Mutating a helical minibinder against a blue copper domain

The surface covered by the binder was made mostly of loops, with a short stretch of helix, and mixed nonpolar and aromatic side chains with polar groups and exposed backbone. It belonged to a blue (type 1) copper domain-containing protein from an unclassified Bacteroidota bacterium. All structures and binding outcomes here were computed, not measured.

Target sequence: MKTQLITLGIAATLLASCGGESPKSTEAASQNAPAQSYEFTVNAVGNTMSDMSYDTKELKVKAGSKVKVNLTNTGSDAAMLHNIVFVKQGTEKDVAMEGINLKDQNYFNSTNANVIAGSAVAQPGASVTLEFTAPEAGTYTYICTYPGHWQKMQGVLIVE

Starting binder sequence: QSLADIDQSLLSPDERQLARILLELEEVYETNPNPDFREVFEEFRRAALRELSEKAEARRAAQ

Structure prediction before any mutation:
Amino acid sequence: MKTQLITLGIAATLLASCGGESPKSTEAASQNAPAQSYEFTVNAVGNTMSDMSYDTKELKVKAGSKVKVNLTNTGSDAAMLHNIVFVKQGTEKDVAMEGINLKDQNYFNSTNANVIAGSAVAQPGASVTLEFTAPEAGTYTYICTYPGHWQKMQGVLIVE
Amino acid sequence: QSLADIDQSLLSPDERQLARILLELEEVYETNPNPDFREVFEEFRRAALRELSEKAEARRAAQ
Repeated sequence: MKTQLITLGIAATLLASCGGESPKSTEAASQNAPAQSYEFTVNAVGNTMSDMSYDTKELKVKAGSKVKVNLTNTGSDAAMLHNIVFVKQGTEKDVAMEGINLKDQNYFNSTNANVIAGSAVAQPGASVTLEFTAPEAGTYTYICTYPGHWQKMQGVLIVE
Repeated sequence: QSLADIDQSLLSPDERQLARILLELEEVYETNPNPDFREVFEEFRRAALRELSEKAEARRAAQ
């Protein structure tokens, strides 16, 4: 069972309060940057290359929202090195293959127009955090770009 | 050790997919032998062949 934590953005706005009450955020869609905020934990699981995967296969957010993804690598084998890279649907292979030569850039090219955002590589047992702004409405893919992992390690980001 | 030494009839579909991924990466390495990729590819190859060899051997022993 996947756990999805949705965190709403809070901005404190006080209206008509004079009597010593603390300021309180009032959010409306027309106010500056009241974008929704989301926080997910995605676990990279498995200890063999044939069994490795993300436990979460789908994330859903609103366009323009702030998204925080905590990738926890639950593997213990030295070959279980994982990141999470969000890409335009259909570009998974091209992004992953470009990343093969980009060890010092966490195995993805952050300037590739097909890349939405990508995390650092989590060592076995470690966690990394990725924060980004959700792109335009559409369907996107997240993959592990560590060499050889993208075909086994995929999930879908639905932006509404 | 090489992939040719492994009886793939003893591998699961997911393990045979790993074998295909290894062949794809080997082809990329042969056409783009960057030193950083070489190290990662050699580690991938060693780990993949170890996994595939151990799985095939275990299944052969269970026959």

The 63-residue binder met the target through two helices and their connecting loop. Each candidate was built on the incumbent, the best design so far, and compared with it. All mutations were in the binder.

The first candidate was E51→Y, in the second helix. The glutamate had rested against target T48 and hydrogen-bonded to target S50 and the backbone of M49 and S50. The mutation was predicted to weaken binding severely. The binder could no longer be placed reliably, probably because a bulky ring could not reproduce the carboxylate's hydrogen bonds.

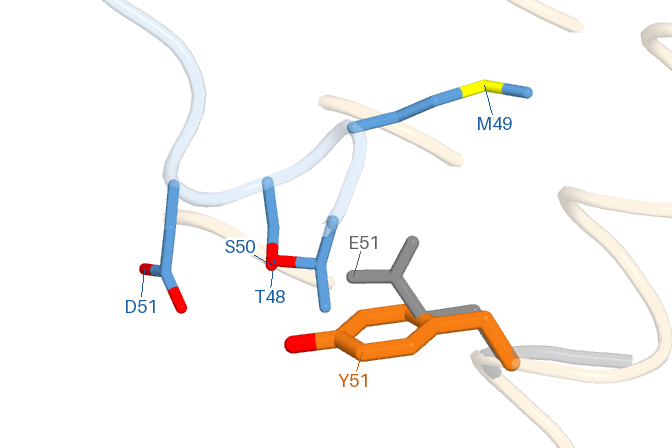
E51→Y laid onto the incumbent's pose near target T48, M49, S50 and D51, with the old side chain gray, the new one orange and target residues blue. These views use one predicted model apiece and draw its polar contacts as dashes; a bond that most other predictions lack is treated as absent in the text.

D36→N removed a charge from the second helix, where the aspartate lay against target K103 and near the like-charged D104. It was predicted to be neutral and was not kept. The asparagine made no lasting contact, and binder E39 lost its salt bridge to K103, suggesting that these interactions contributed little on balance.

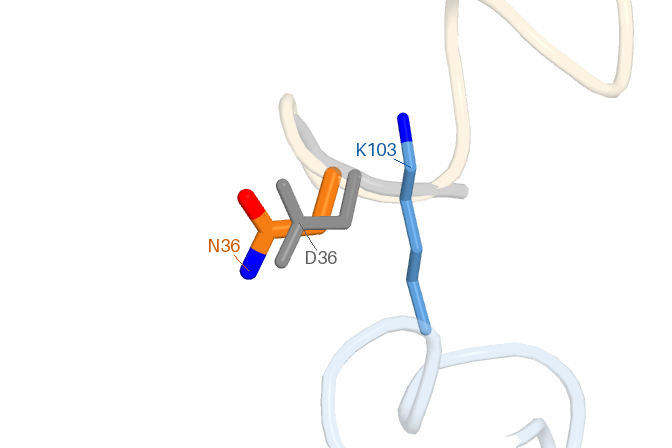
D36→N beside target K103.

Next came Q17→R + F44→L. In the first helix, Q17 had touched and hydrogen-bonded to target K152; in the second, F44 had covered target M49 and G148. The modelled interface deteriorated sharply. The arginine put a positive charge near K152, while the leucine touched M49, Y146 and P147 but not G148. Either repulsion or the missing ring could have been responsible.

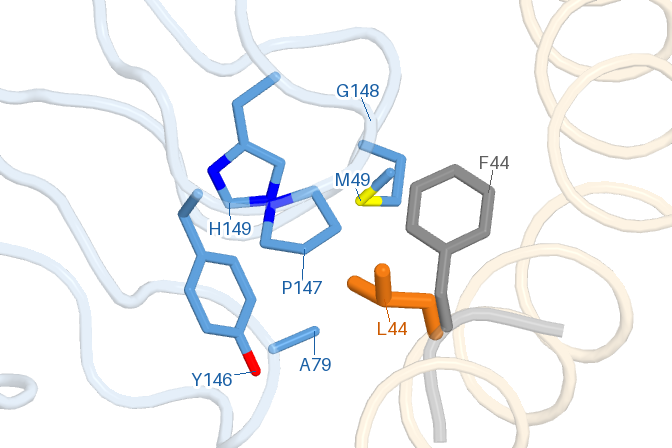
F44→L among target M49, Y146, P147 and G148.

D36→E + E51→Q lengthened the acid beside target K103 and neutralized the one bonded to the target's M49–S50 segment. This candidate was expected to be a much weaker binder. Its position on the target was uncertain. Glutamine accepts hydrogen bonds less strongly than glutamate, which may have mattered, but neither mutation was tested alone.

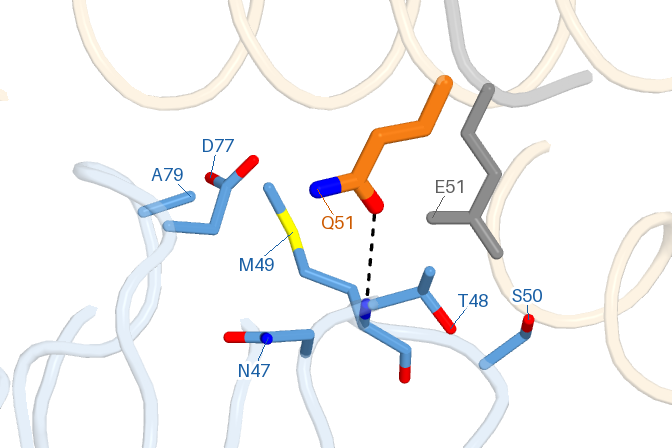
E51→Q near target T48, M49 and S50.

F44→W enlarged the ring lying on target M49 and G148. It was predicted to be strongly deleterious. The tryptophan kept both contacts and added a hydrogen bond to the backbone of target P147, so the contacts did not explain the loss; the larger ring may have fitted poorly.

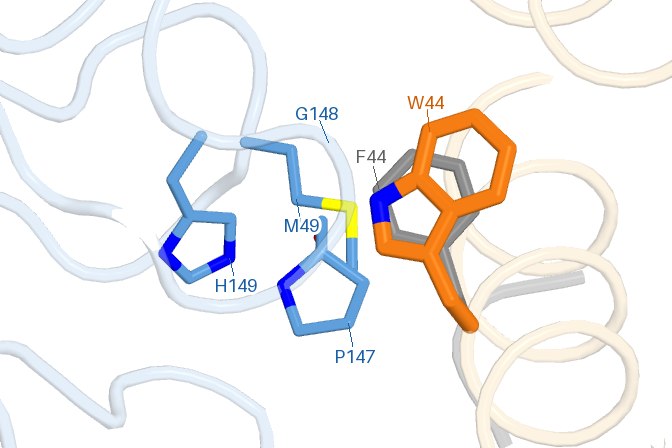
F44→W with target M49, P147, G148 and H149.

F37→Q replaced a second-helix ring that had leaned on target I100. The modelled interface deteriorated. Glutamine still reached I100 and also touched N101, but a polar amide was probably a poorer partner for the nonpolar isoleucine.

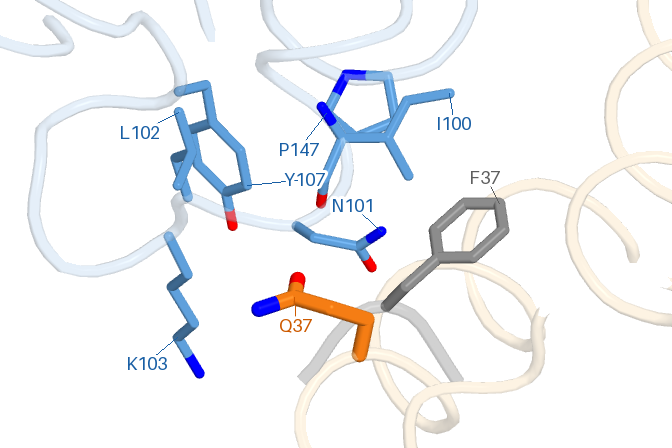
F37→Q near target I100 and N101.

L18→I + E51→Q altered a first-helix leucine touching target M49 and the glutamate bonded to M49 and S50. The pair was predicted to weaken binding. Isoleucine touched target M49, S50 and K152, while glutamine kept the T48 contact and the M49 backbone bond but no longer bonded to S50. That loss was a plausible cause, though the isoleucine could have contributed.

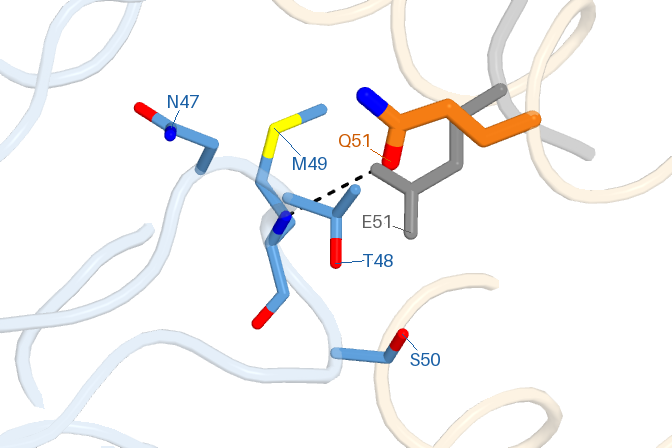
E51→Q beside target T48, M49 and S50.

F44→D + E51→N put an acid in place of the ring over target M49 and G148, and a short amide in place of the glutamate at S50. A far weaker binder was expected. No dependable binding arrangement emerged. A charge against nonpolar surface and a shortened hydrogen-bonding side chain were both possible causes.

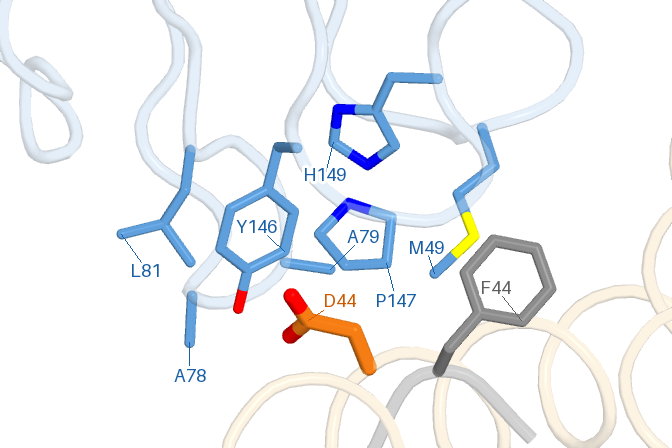
F44→D laid onto the incumbent's pose near target M49, Y146, P147 and H149.

N34→E added a charge to the binder's loop, where the asparagine touched target N101. This was predicted to be deleterious. The glutamate kept that contact, and the reason for the decline was unclear: binder E39 lost its salt bridge to target K103, but D36→N had tolerated the same loss.

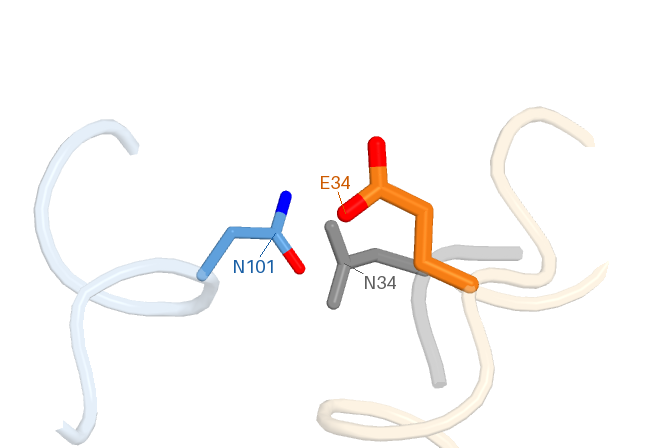
N34→E beside target N101.

A47→G removed a second-helix methyl group that only grazed target M49 and A79. The modelled interface was essentially unchanged, and the alanine stayed. Glycine still brushed M49, and there had probably been little contact to lose.

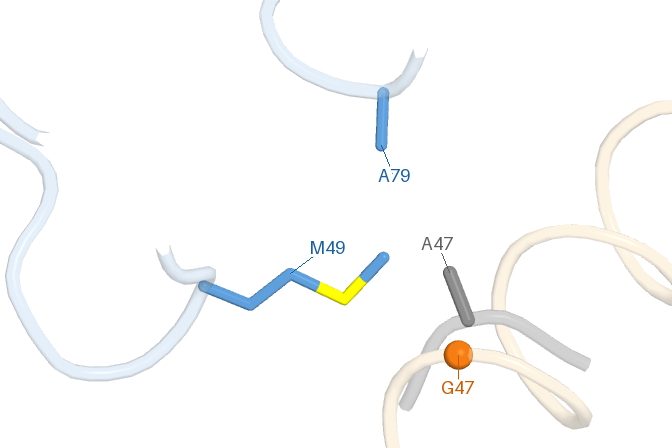
A47→G near target M49 and A79.

E51→L placed a nonpolar side chain where the glutamate bonded to the target's M49–S50 segment. It was predicted to weaken binding greatly. As with tyrosine, the binder found no reliable placement, consistent with a need for the carboxylate's hydrogen bonds.

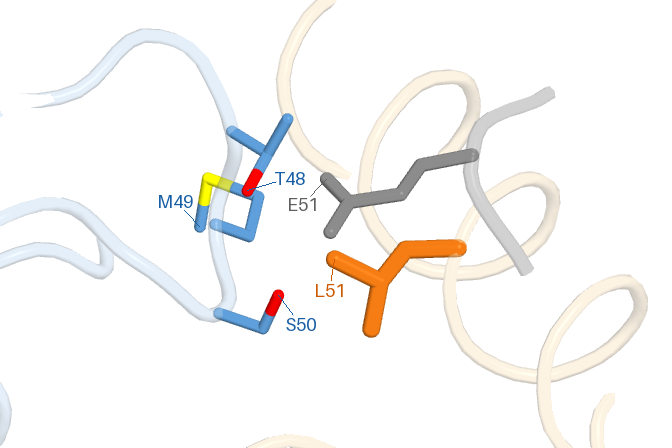
E51→L near target T48, M49 and S50.

D36→Y swapped the aspartate beside target K103 for an aromatic ring. The candidate was expected to be a weaker binder. Tyrosine made no persistent contact, but neither had the tolerated asparagine, so lost contacts alone did not account for the outcome.

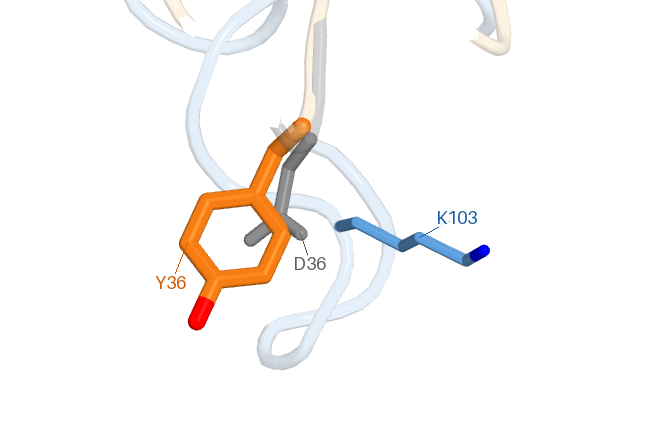
D36→Y beside target K103.

E43→L changed a second-helix glutamate that had only skimmed target Y146. It was predicted to be beneficial, and the candidate became the incumbent. Leucine settled against target A78 and A79, while binder F44 gained contact with target H149 and binder A47 with M49. A nonpolar side chain probably suited these alanines better and helped seat the helix.

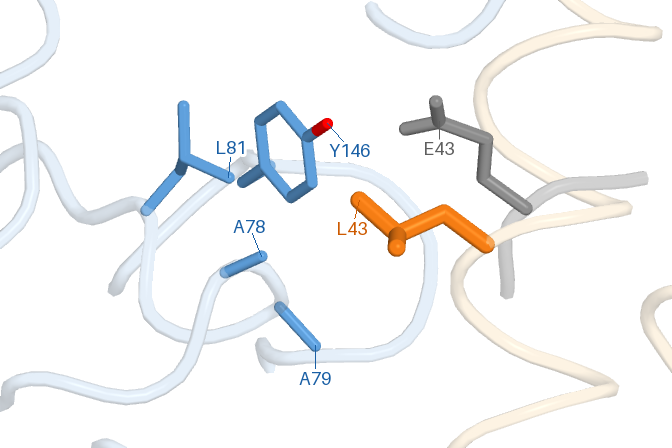
E43→L among target A78, A79, L81 and Y146.

N32→E + L43→W changed a loop asparagine hydrogen-bonded to target N101 and the new leucine on target A78 and A79. The modelled interface deteriorated badly. Both positions kept those contacts, but binder F44 lost target H149. Tryptophan may have been too bulky, although its effect could not be separated from the added loop charge.

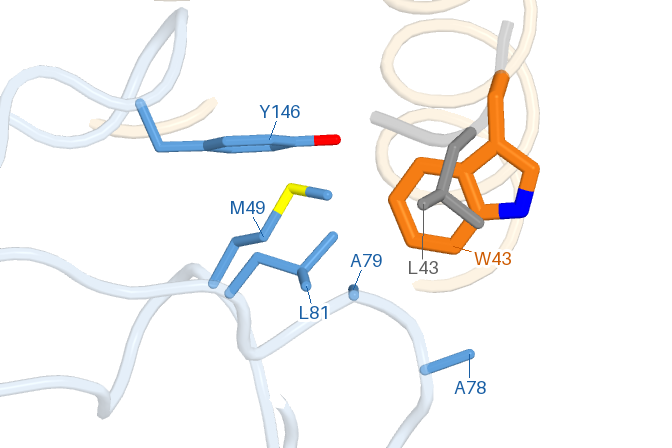
L43→W among target M49, A78, A79, L81 and Y146.

L18→S + E30→K replaced the leucine on target M49 and a first-helix glutamate with no lasting target contact. Together they were predicted to strengthen binding greatly, and both passed into the new incumbent. Serine hydrogen-bonded to target S50, including its backbone, and to K152, while the lysine made no steady contact. Elsewhere, binder F37 reached target P147, binder A48 met M49, and binder E51 gained a hydrogen bond to T48. A small hydroxyl plausibly suited this polar spot, but an indirect contribution from the lysine could not be excluded.

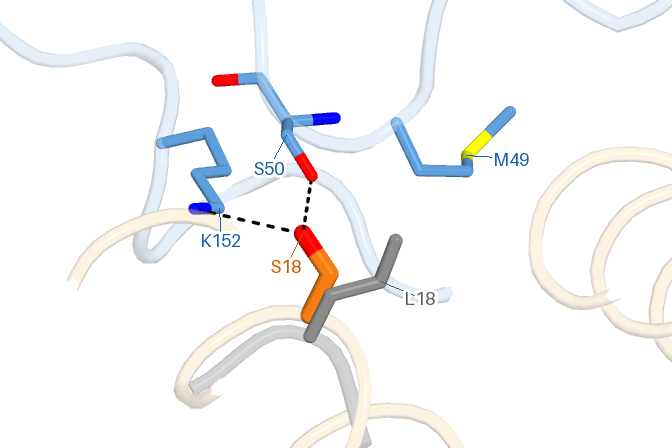
L18→S with target M49, S50 and K152.

E15→D shortened a first-helix acid at the fringe of target S50. The result was expected to be a weaker binder. Aspartate was just as marginal, but binder S18 lost a hydrogen bond to S50, Q17 its packing against target K152, and F44 its contact with target H149. Despite some new contacts elsewhere, a small shift of the binder may have been costly.

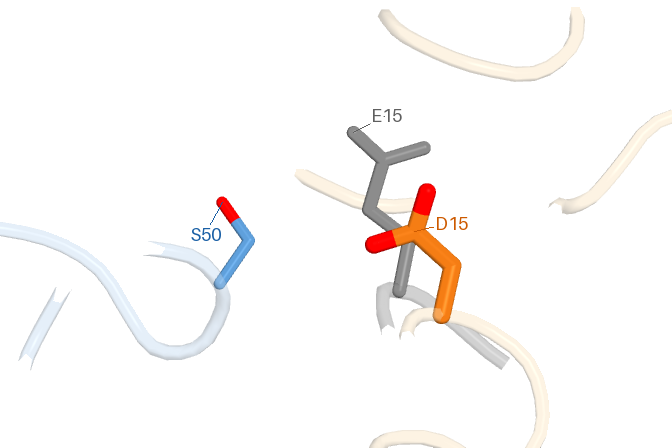
E15→D near target S50.

F44→Y added a hydroxyl to the ring on target M49, G148 and H149. It was predicted to be neutral, so the incumbent stood. Tyrosine preserved those contacts, though binder F37 lost target P147, suggesting that this site accepted a ring of similar size.

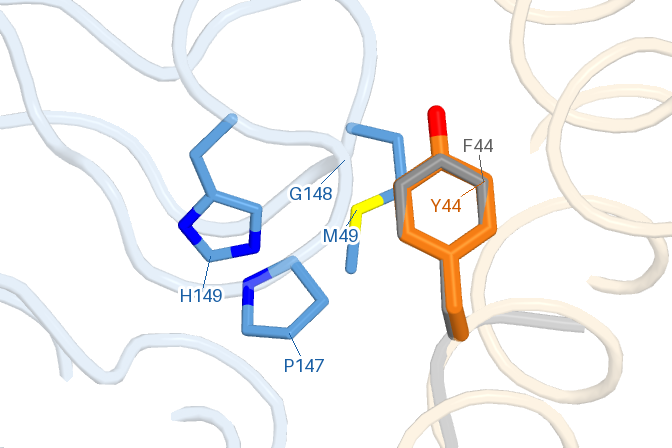
F44→Y with target M49, P147, G148 and H149.

The best design carried L18→S + E30→K + E43→L. It was expected to be a much stronger binder than the starting design, and its interface was modelled with confidence.

Final binder sequence: QSLADIDQSLLSPDERQSARILLELEEVYKTNPNPDFREVFELFRRAALRELSEKAEARRAAQ

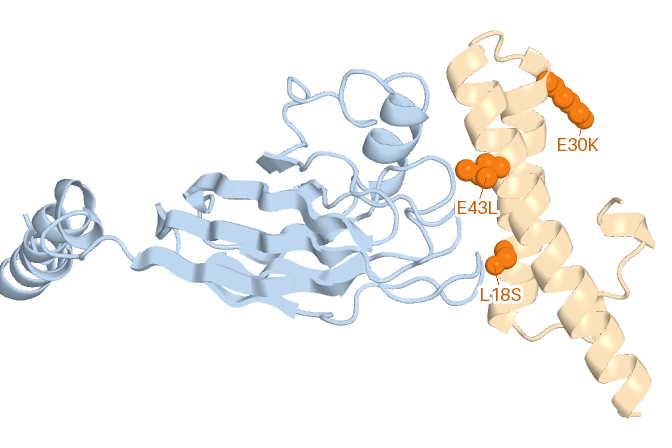
The final complex, with the target pale blue, the binder pale orange and side chains that differ from the start as orange spheres.

The predictions favored a nonpolar core with polar contacts at its edge. Binder position 44 did best with phenylalanine or tyrosine over target M49, G148 and H149, position 43 with leucine by target A79, and position 37 with phenylalanine against I100 and P147. Binder I21, L25 and V40 also covered the target's Y146–K152 stretch but were never varied. At the edge, the predictions favored glutamate at binder position 51, bonded to target T48, M49 and S50; every candidate that replaced it fared worse. They also favored serine at position 18, between target S50 and K152, though it was tested only together with K30.

The single mutations to avoid, by these predictions, were tryptophan at binder position 44, tyrosine or leucine at 51, glutamine at 37, glutamate at 34, tyrosine at 36 and aspartate at 15. Arginine at 17, glutamate at 32, tryptophan at 43 and leucine or aspartate at 44 were suspect, but appeared only in pairs. Asparagine at 36 and glycine at 47 were tolerated without predicted gain.